Interviewer: What surface does this nanobody cover on its target, a cyanovirin-N domain-containing protein from Calocera cornea?

Designer: A face of strands and loops, mixing hydrophobic, polar and acidic side chains. Nothing here is assayed; structures and binding effects are all model predictions.

Interviewer: The target is: MRFLSFAALFGLALAERTGPLRPRQSPQSCDFYKCPSNDARGSDLMAALTSVGTEHTVNCEYFDLTSCYYNYNTGAEDIAPQPCPPAAACVPHSQPITCTSYGCPTILGTTYLDSNFLDIDGLEVWACDYLYSGSQTDTVSCEYFTSMNGQVYSAYSTRPGGASQCPPRISCA

The starting binder, numbered sequentially rather than by an antibody scheme, is: QVQLVESGGGLVQPGRSLRLSCAASGYTISGRILAWYRQAPGKQRELVASIFRSGITLYADSVKGRFTISRDNGKNTVYLQMNSLKPEDTAVYYCNVDPGRYWGQGTQVTVSS

Predicted structure:
Amino acid sequence: MRFLSFAALFGLALAERTGPLRPRQSPQSCDFYKCPSNDARGSDLMAALTSVGTEHTVNCEYFDLTSCYYNYNTGAEDIAPQPCPPAAACVPHSQPITCTSYGCPTILGTTYLDSNFLDIDGLEVWACDYLYSGSQTDTVSCEYFTSMNGQVYSAYSTRPGGASQCPPRISCA
Amino acid sequence: QVQLVESGGGLVQPGRSLRLSCAASGYTISGRILAWYRQAPGKQRELVASIFRSGITLYADSVKGRFTISRDNGKNTVYLQMNSLKPEDTAVYYCNVDPGRYWGQGTQVTVSS
């Protein structure tokens, strides 16, 4: 495992169980992982980021100021102290998304504000911004790679219950 | 190649002000969520202030009304103006660009008479 030491390539990897294969049920493989909507105390998600650089982590910030980091490929804890959930949320594979134009999802309690393309280290991102009804300052943002079958890049909100409403994949108009 | 370099920390007397700066290179901060965290010895890192793409700011209750986060996209820099400093503000202050993604190495702030 590269988890603790580079010199441990021959050391302890996660031991794979050699017992019988799981019968009859097709394994549900996850396409990617996203931040859980709540930490283990029930605090709501404030900010989420899928880091696609060298770290390959899913980074989650909660309104109780808990920070939780998960392995991008497995959803397992990377740096996830209590009250972090024990794993990131699985997003299953889906049919390829082919948009002629991109849209923005409905986020309850808000109105659409604006949308933009961003360039994140050479990757195109579609960003959707919302304003909470009756507010001049409280917002939600949902951001998606236009590649990687529309995988969510990030989600942010200034109020509990906002960022967790961002769908895991990009919307077509 | 992304570097975040904090500056402006130091030793000050209670009631005084400091302005922290965090200059980013190799990464454009425009359109990103920016934050300042702090960590006192033996304590967990805690969020001090955030500024969202829209300009909305959030503050820890302990600093509301005394601290102001701001950004200058033209200089690729995020700031923390810290007024009316108290001994309990003593900590290493870290800037963060994109939640959890890019961190500076920290700047020490010590408030002591």
């Amino acid at each position: 495992m590269r988890f603790l030491s580079f010199a441990a390539l021959f050391g302890l990897a996660l031991a794979e169980r050699t017992g019988p294969l799981r019968p009859r049920q097709s394994p549900q493989s996850c396409d990617f992982y996203k931040c859980p909507s709540n930490d283990a105390r029930g605090s709501d998600l404030m900010a989420a980021l899928t880091s696609v650089g060298t770290e390959h982590t899913v980074n989650c910030e909660y309104f109780d100021l808990t920070s939780c980091y998960y392995n991008y490929n497995t959803g397992a804890e990377d740096i996830a102290p209590q009250p972090c959930p024990p794993a990131a949320a699985c997003v299953p594979h889906s049919q390829p998304i082919t948009c002629t134009s991109y849209g923005c999802p409905t986020i309850l309690g808000t109105t659409y504000l604006d949308s933009n393309f961003l360039d994140i280290d050479g990757l195109e991102v579609w960003a959707c911004d919302y304003l909470y009804s009756g507010s001049q300052t409280d917002t939600v943002s949902c951001e998606y790679f236009t590649s990687m079958n529309g995988q969510v890049y990030s989600a942010y909100s200034t109020r509990p219950g906002g960022a967790s409403q961002c769908p895991p994949r990009i919307s077509c108009a | 190649q992304v570097q975040l370099v904090e500056s402006g920390g130091g030793l000050v007397q209670p009631g005084r002000s400091l302005r922290l700066s965090c200059a980013a290179s190799g990464y454009t901060i425009s359109g990103r969520i920016l934050a300042w965290y702090r960590q006192a010895p033996g304590k967990q890192r805690e969020l001090v202030a955030s500024i969202f793409r829209s300009g909305i700011t959030l503050y820890a209750d302990s600093v509301k009304g005394r601290f102001t986060i701001s950004r200058d996209n033209g200089k690729n820099t995020v700031y923390l103006q810290m007024n009316s400093l108290k001994p309990e503000d003593t900590a290493v202050y870290y800037c963060n660009v994109d939640p959890g993604r890019y961190w500076g190495q920290g700047t020490q702030v010590t408030v002591s008479s």

How do binder mutations Ile56 to Val in CDR2 and Pro99 to Phe in CDR3 alter recognition?

Designer: Predicted recognition is essentially unchanged. Neither this variant nor the start docks convincingly, so the start remains the parent, our best design so far.

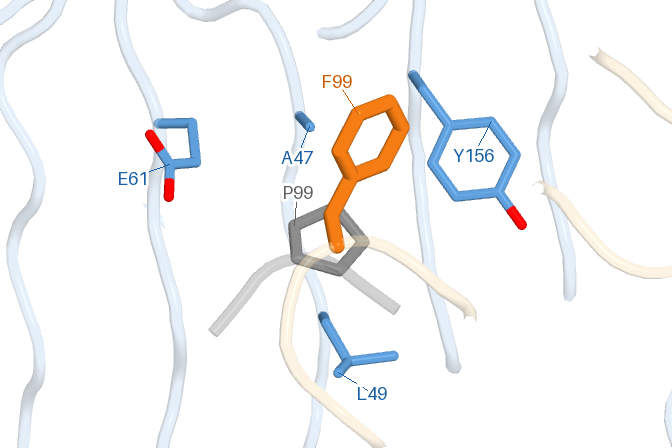
Pro99 to Phe with target Ala47, Leu49, Glu61 and Tyr156; old side chains are gray, new ones orange and target residues blue. Only one of the repeated predictions is pictured each time, with dashes for its possible hydrogen bonds; the text follows the consensus of the predictions, so the two can differ.

Interviewer: Does Tyr27 to Phe in CDR1, with Pro99 to Arg, outperform the parent?

Designer: No, it is predicted to underperform. Without a reliable pose, contacts cannot say why.

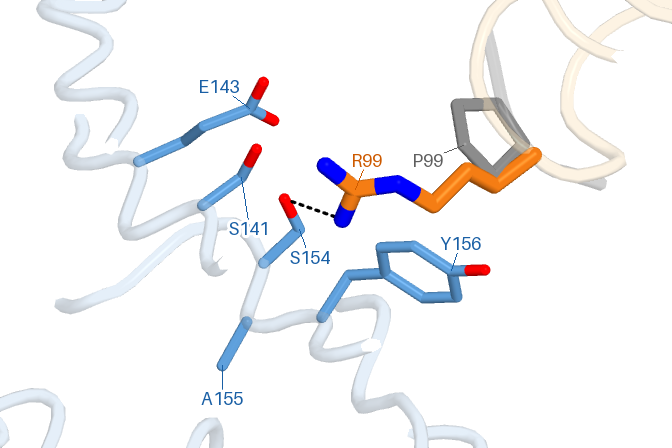
Pro99 to Arg with target Glu143 and Tyr156, the old binder overlaid on the new pose.

Interviewer: Do Arg32 to Phe in CDR1 and Ser54 to Gly in CDR2 gain affinity?

Designer: No, predicted affinity falls. A charge and a hydroxyl go together, and the docking stays too uncertain to explain the loss.

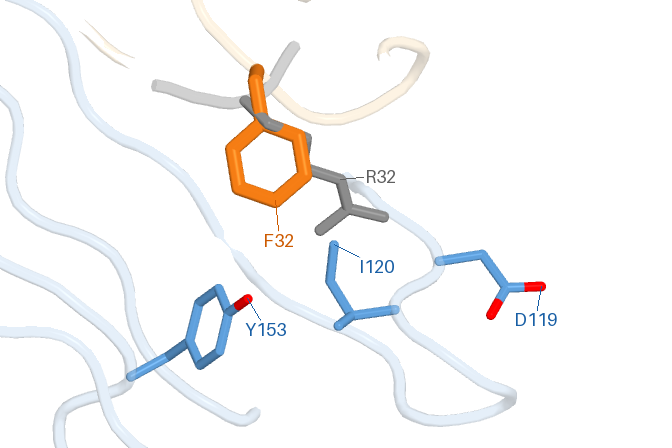
Arg32 to Phe with target Asp119, Ile120 and Tyr153.

Interviewer: How does Pro99 to Val alone alter recognition?

Designer: Predicted recognition improves, and this becomes the parent. A credible pose emerges, with Val99 against target Ala47, Leu49 and Glu61 and its backbone hydrogen-bonded to target Asn59. Valine offers a backbone NH that proline lacks, but so do phenylalanine and arginine, so its compact hydrophobic shape probably matters too.

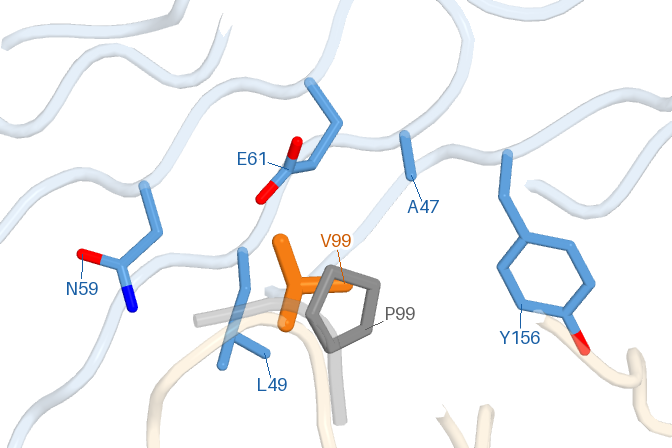
Pro99 to Val with target Ala47, Leu49, Asn59 and Glu61.

Interviewer: Does Arg53 to Phe with Leu58 to Pro, both in CDR2, beat that parent?

Designer: No, predicted binding is weaker, and the pose becomes uncertain. In the parent, Arg53 forms salt bridges with target Asp129 and Glu143 and a hydrogen bond with Tyr156, while Leu58 rests on target Met46. Losing the charge or constraining the backbone with proline could each be responsible.

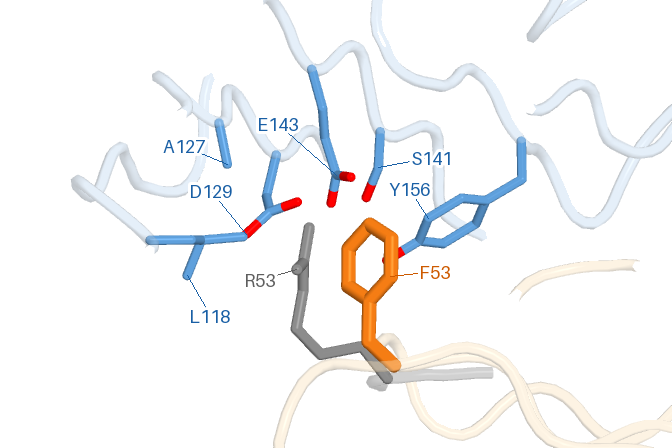
Arg53 to Phe with target Asp129, Glu143 and Tyr156, overlaid on the parent's pose.

Interviewer: Does Phe52 to Arg in CDR2 raise affinity?

Designer: No, it lowers predicted affinity. Phe52 lies against target Tyr156, Ser157 and Thr158, and arginine leaves no dependable pose. A flexible, charged chain presumably replaces that flat ring poorly.

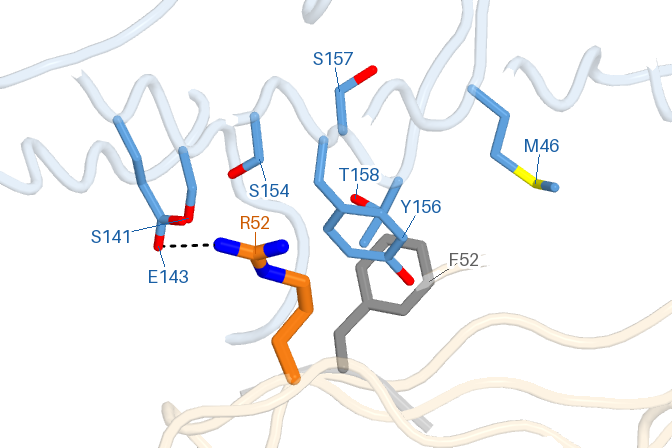
Phe52 to Arg with target Tyr156, Ser157 and Thr158.

Interviewer: What do Ile33 to Val in CDR1 and Val99 to Glu do to recognition?

Designer: It worsens in the prediction, and the docking loses definition. The parent's Ile33 touches target Tyr156, which valine may reach less well. Glutamate would also bring negative charge beside target Leu49 and Glu61, a plausible but untested culprit.

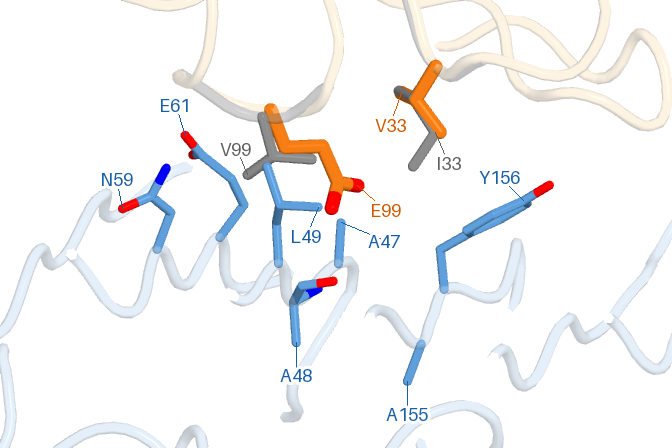
Val99 to Glu and Ile33 to Val with target Leu49, Glu61 and Tyr156, overlaid on the parent's pose.

Interviewer: Is Tyr27 to Arg, with Asp98 to Leu in CDR3, better than the parent?

Designer: No, predicted performance is on par, so the parent stays. Tyr27 only grazes the target, whereas Arg27 pairs with target Asp121. Leu98 meets target Ala47, giving up aspartate's contact with Leu49 and hydrogen bond to Tyr153. The pose moves, and binder Arg101 swaps target Asp121 for Asp78. Gains and losses seem to cancel.

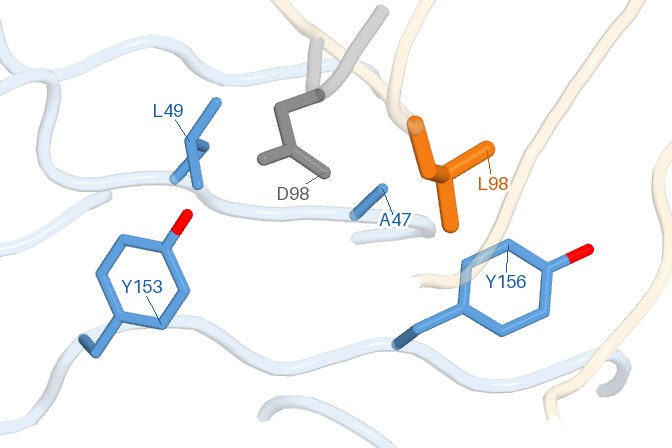
Asp98 to Leu with target Ala47, Leu49 and Tyr153.

Interviewer: Is Arg53 to Met a gain-of-affinity mutation?

Designer: No, predicted affinity drops sharply, with no trustworthy pose left. Methionine is long but neutral, unable to pair with target Asp129 and Glu143. Together with the phenylalanine variant, this suggests that this parent relies on arginine's charge and hydrogen bonding.

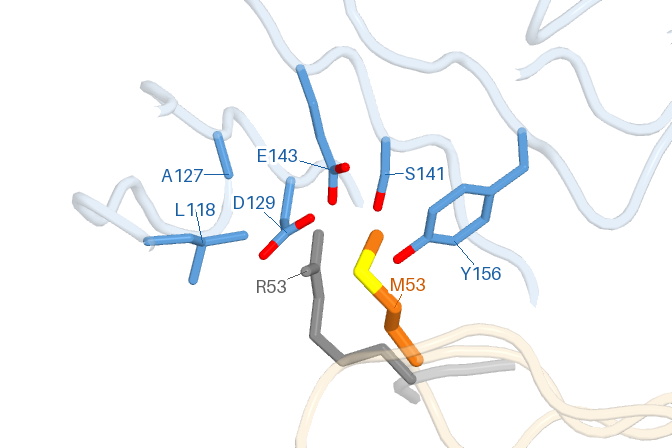
Arg53 to Met with target Asp129, Glu143 and Tyr156, overlaid on the parent's pose.

Interviewer: How does recognition respond to Phe52 to Leu, with Tyr102 to Met in CDR3?

Designer: It is predicted to worsen, and the binder no longer settles clearly. Leucine removes the ring beside target Tyr156, and methionine removes Tyr102's hydrogen bond to target Asp121. Either could matter.

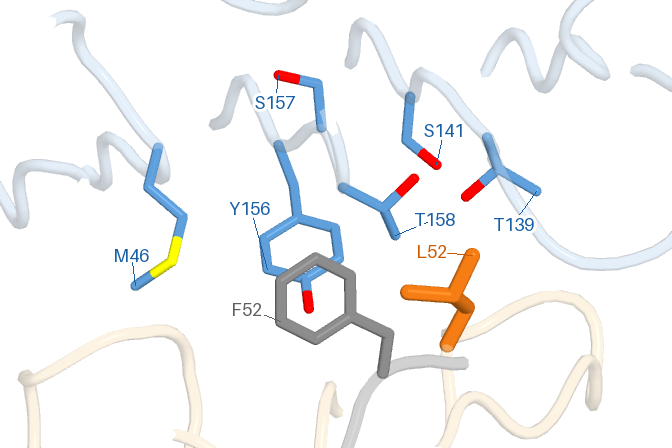
Phe52 to Leu with target Tyr156, Ser157 and Thr158.

Interviewer: Does Gly100 to Ser in CDR3 outperform the parent?

Designer: No, it underperforms in the model, and its placement is doubtful. Gly100 only brushes target Asn59 and Tyr69, so lost contacts explain little. The loop may need glycine's backbone freedom.

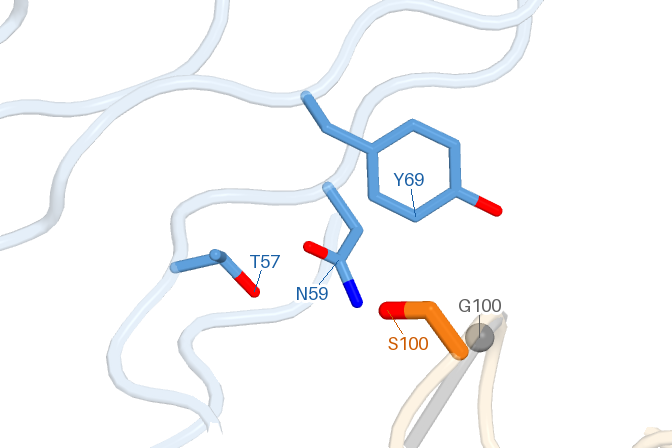
Gly100 to Ser with target Asn59 and Tyr69, overlaid on the parent's pose.

Interviewer: Do Ile33 to Lys and Ile56 to Arg increase affinity?

Designer: Yes, predicted affinity improves, and both carry forward alongside Val99. Lys33 keeps the contact with target Tyr156, adds Ala47 and forms a salt bridge with Glu61. Ile56 lies against target Thr137 and Thr139; Arg56 instead touches Thr158 and pairs with Asp138. Each puts a positive charge by a carboxylate, which likely helps, though their shares cannot be separated.

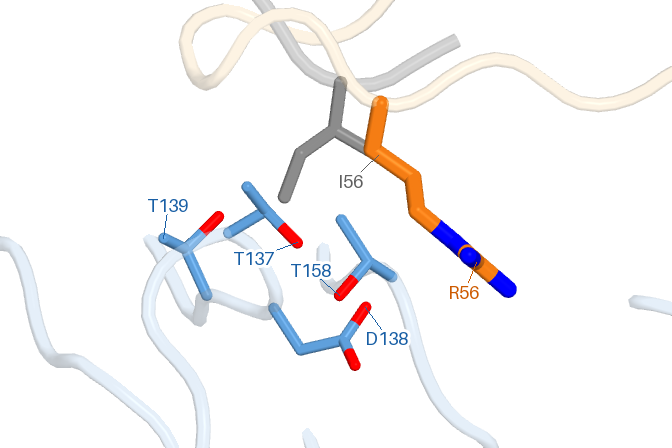
Ile56 to Arg with target Thr137, Asp138, Thr139 and Thr158.

Interviewer: How do Ser30 to Asp in CDR1 and Leu58 to Tyr alter recognition?

Designer: Predicted recognition improves greatly, and both join the parent. Tyr58 keeps leucine's contacts with target Met46 and Phe63 and adds a hydrogen bond to the backbone of Thr158. Position 30 makes no lasting contact either way, so tyrosine is the likelier cause, though it is not tested alone. Elsewhere, binder Tyr37 gains a hydrogen bond to target Tyr69, while Arg53 loses its salt bridge with Glu143.

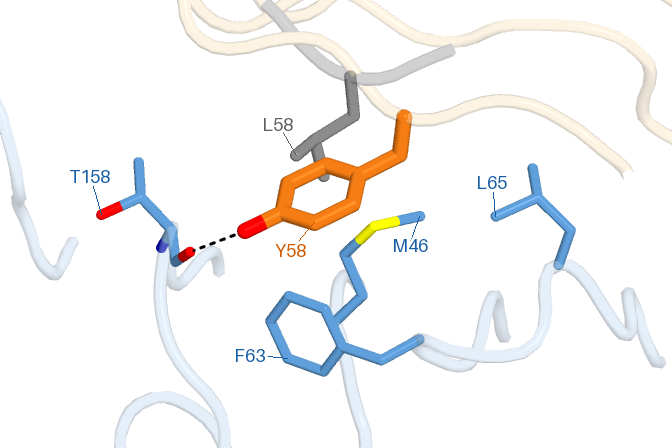
Leu58 to Tyr with target Met46, Phe63 and Thr158.

Interviewer: Does Phe52 to His with Tyr102 to Ser surpass this parent?

Designer: No, it is predicted to bind far worse. Phe52 sits against target Met46, Ser157 and Thr158; histidine instead touches Tyr156 and hydrogen-bonds to Ser141. Ser102 lacks tyrosine's bond to target Asp121. The binder shifts, and Lys33 leaves target Met46 and Ala47. The larger rings may help hold the pose.

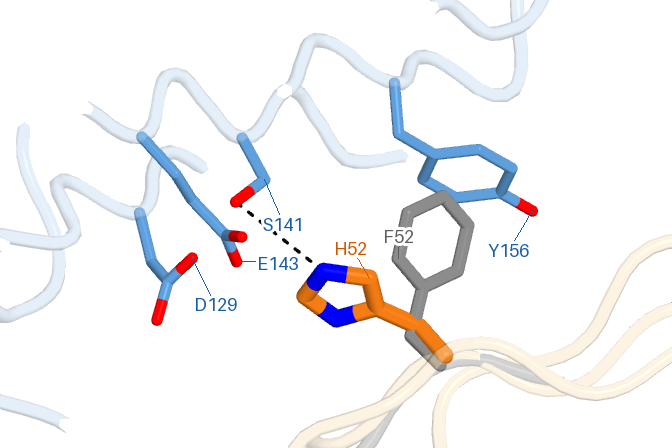
Phe52 to His with target Ser141 and Tyr156, the old binder overlaid on the new pose.

Interviewer: Does Gly100 to Met gain affinity?

Designer: No, predicted affinity falls steeply. Unlike glycine, Met100 presses against target Asn59, Glu61, Ser67, Cys68 and Tyr69, with backbone hydrogen bonds to Asn59 and Tyr69. But binder framework residue Tyr37 loses target Ser67 and Tyr69, and framework Gln44 loses Ile79. Since serine also fares worse, a side chain here may crowd the interface or strain the loop, whatever contacts it adds.

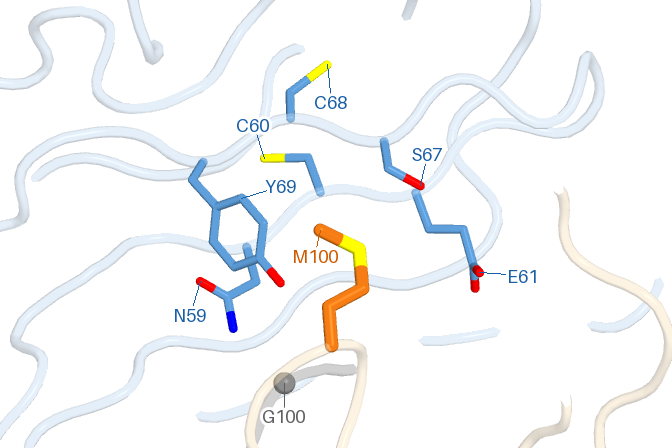
Gly100 to Met with target Asn59, Glu61, Ser67 and Tyr69.

Interviewer: Which design is best overall?

Designer: The one carrying Asp30, Lys33, Arg56, Tyr58 and Val99. It has a well-defined modelled interface and is predicted to bind far better than the start.

Its sequence is: QVQLVESGGGLVQPGRSLRLSCAASGYTIDGRKLAWYRQAPGKQRELVASIFRSGRTYYADSVKGRFTISRDNGKNTVYLQMNSLKPEDTAVYYCNVDVGRYWGQGTQVTVSS

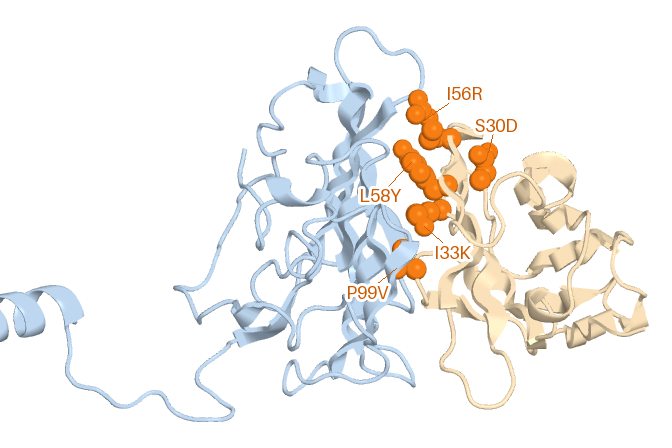
The final complex, target pale blue and binder pale orange, with mutated side chains as orange spheres.

Interviewer: What does this target want from a binder?

Designer: The predictions favor positive side chains facing its acids: binder Lys33 at target Glu61, Arg56 at Asp138, Arg32 at Glu143 and Arg101 at Asp121, which also takes a hydrogen bond from Tyr102. They favor compact, hydrophobic Val99 by target Leu49, and aromatic Phe52 and Tyr58 around target Met46 and Thr158. The binder's framework contributes too, with Tyr37 and Trp103 meeting target Tyr69.

They disfavor replacing Phe52, adding a side chain at Gly100, and probably putting a charge at position 99. Keeping Arg53 is also prudent: hydrophobic replacements fare worse in an earlier parent, although it is not among the final design's main contacts.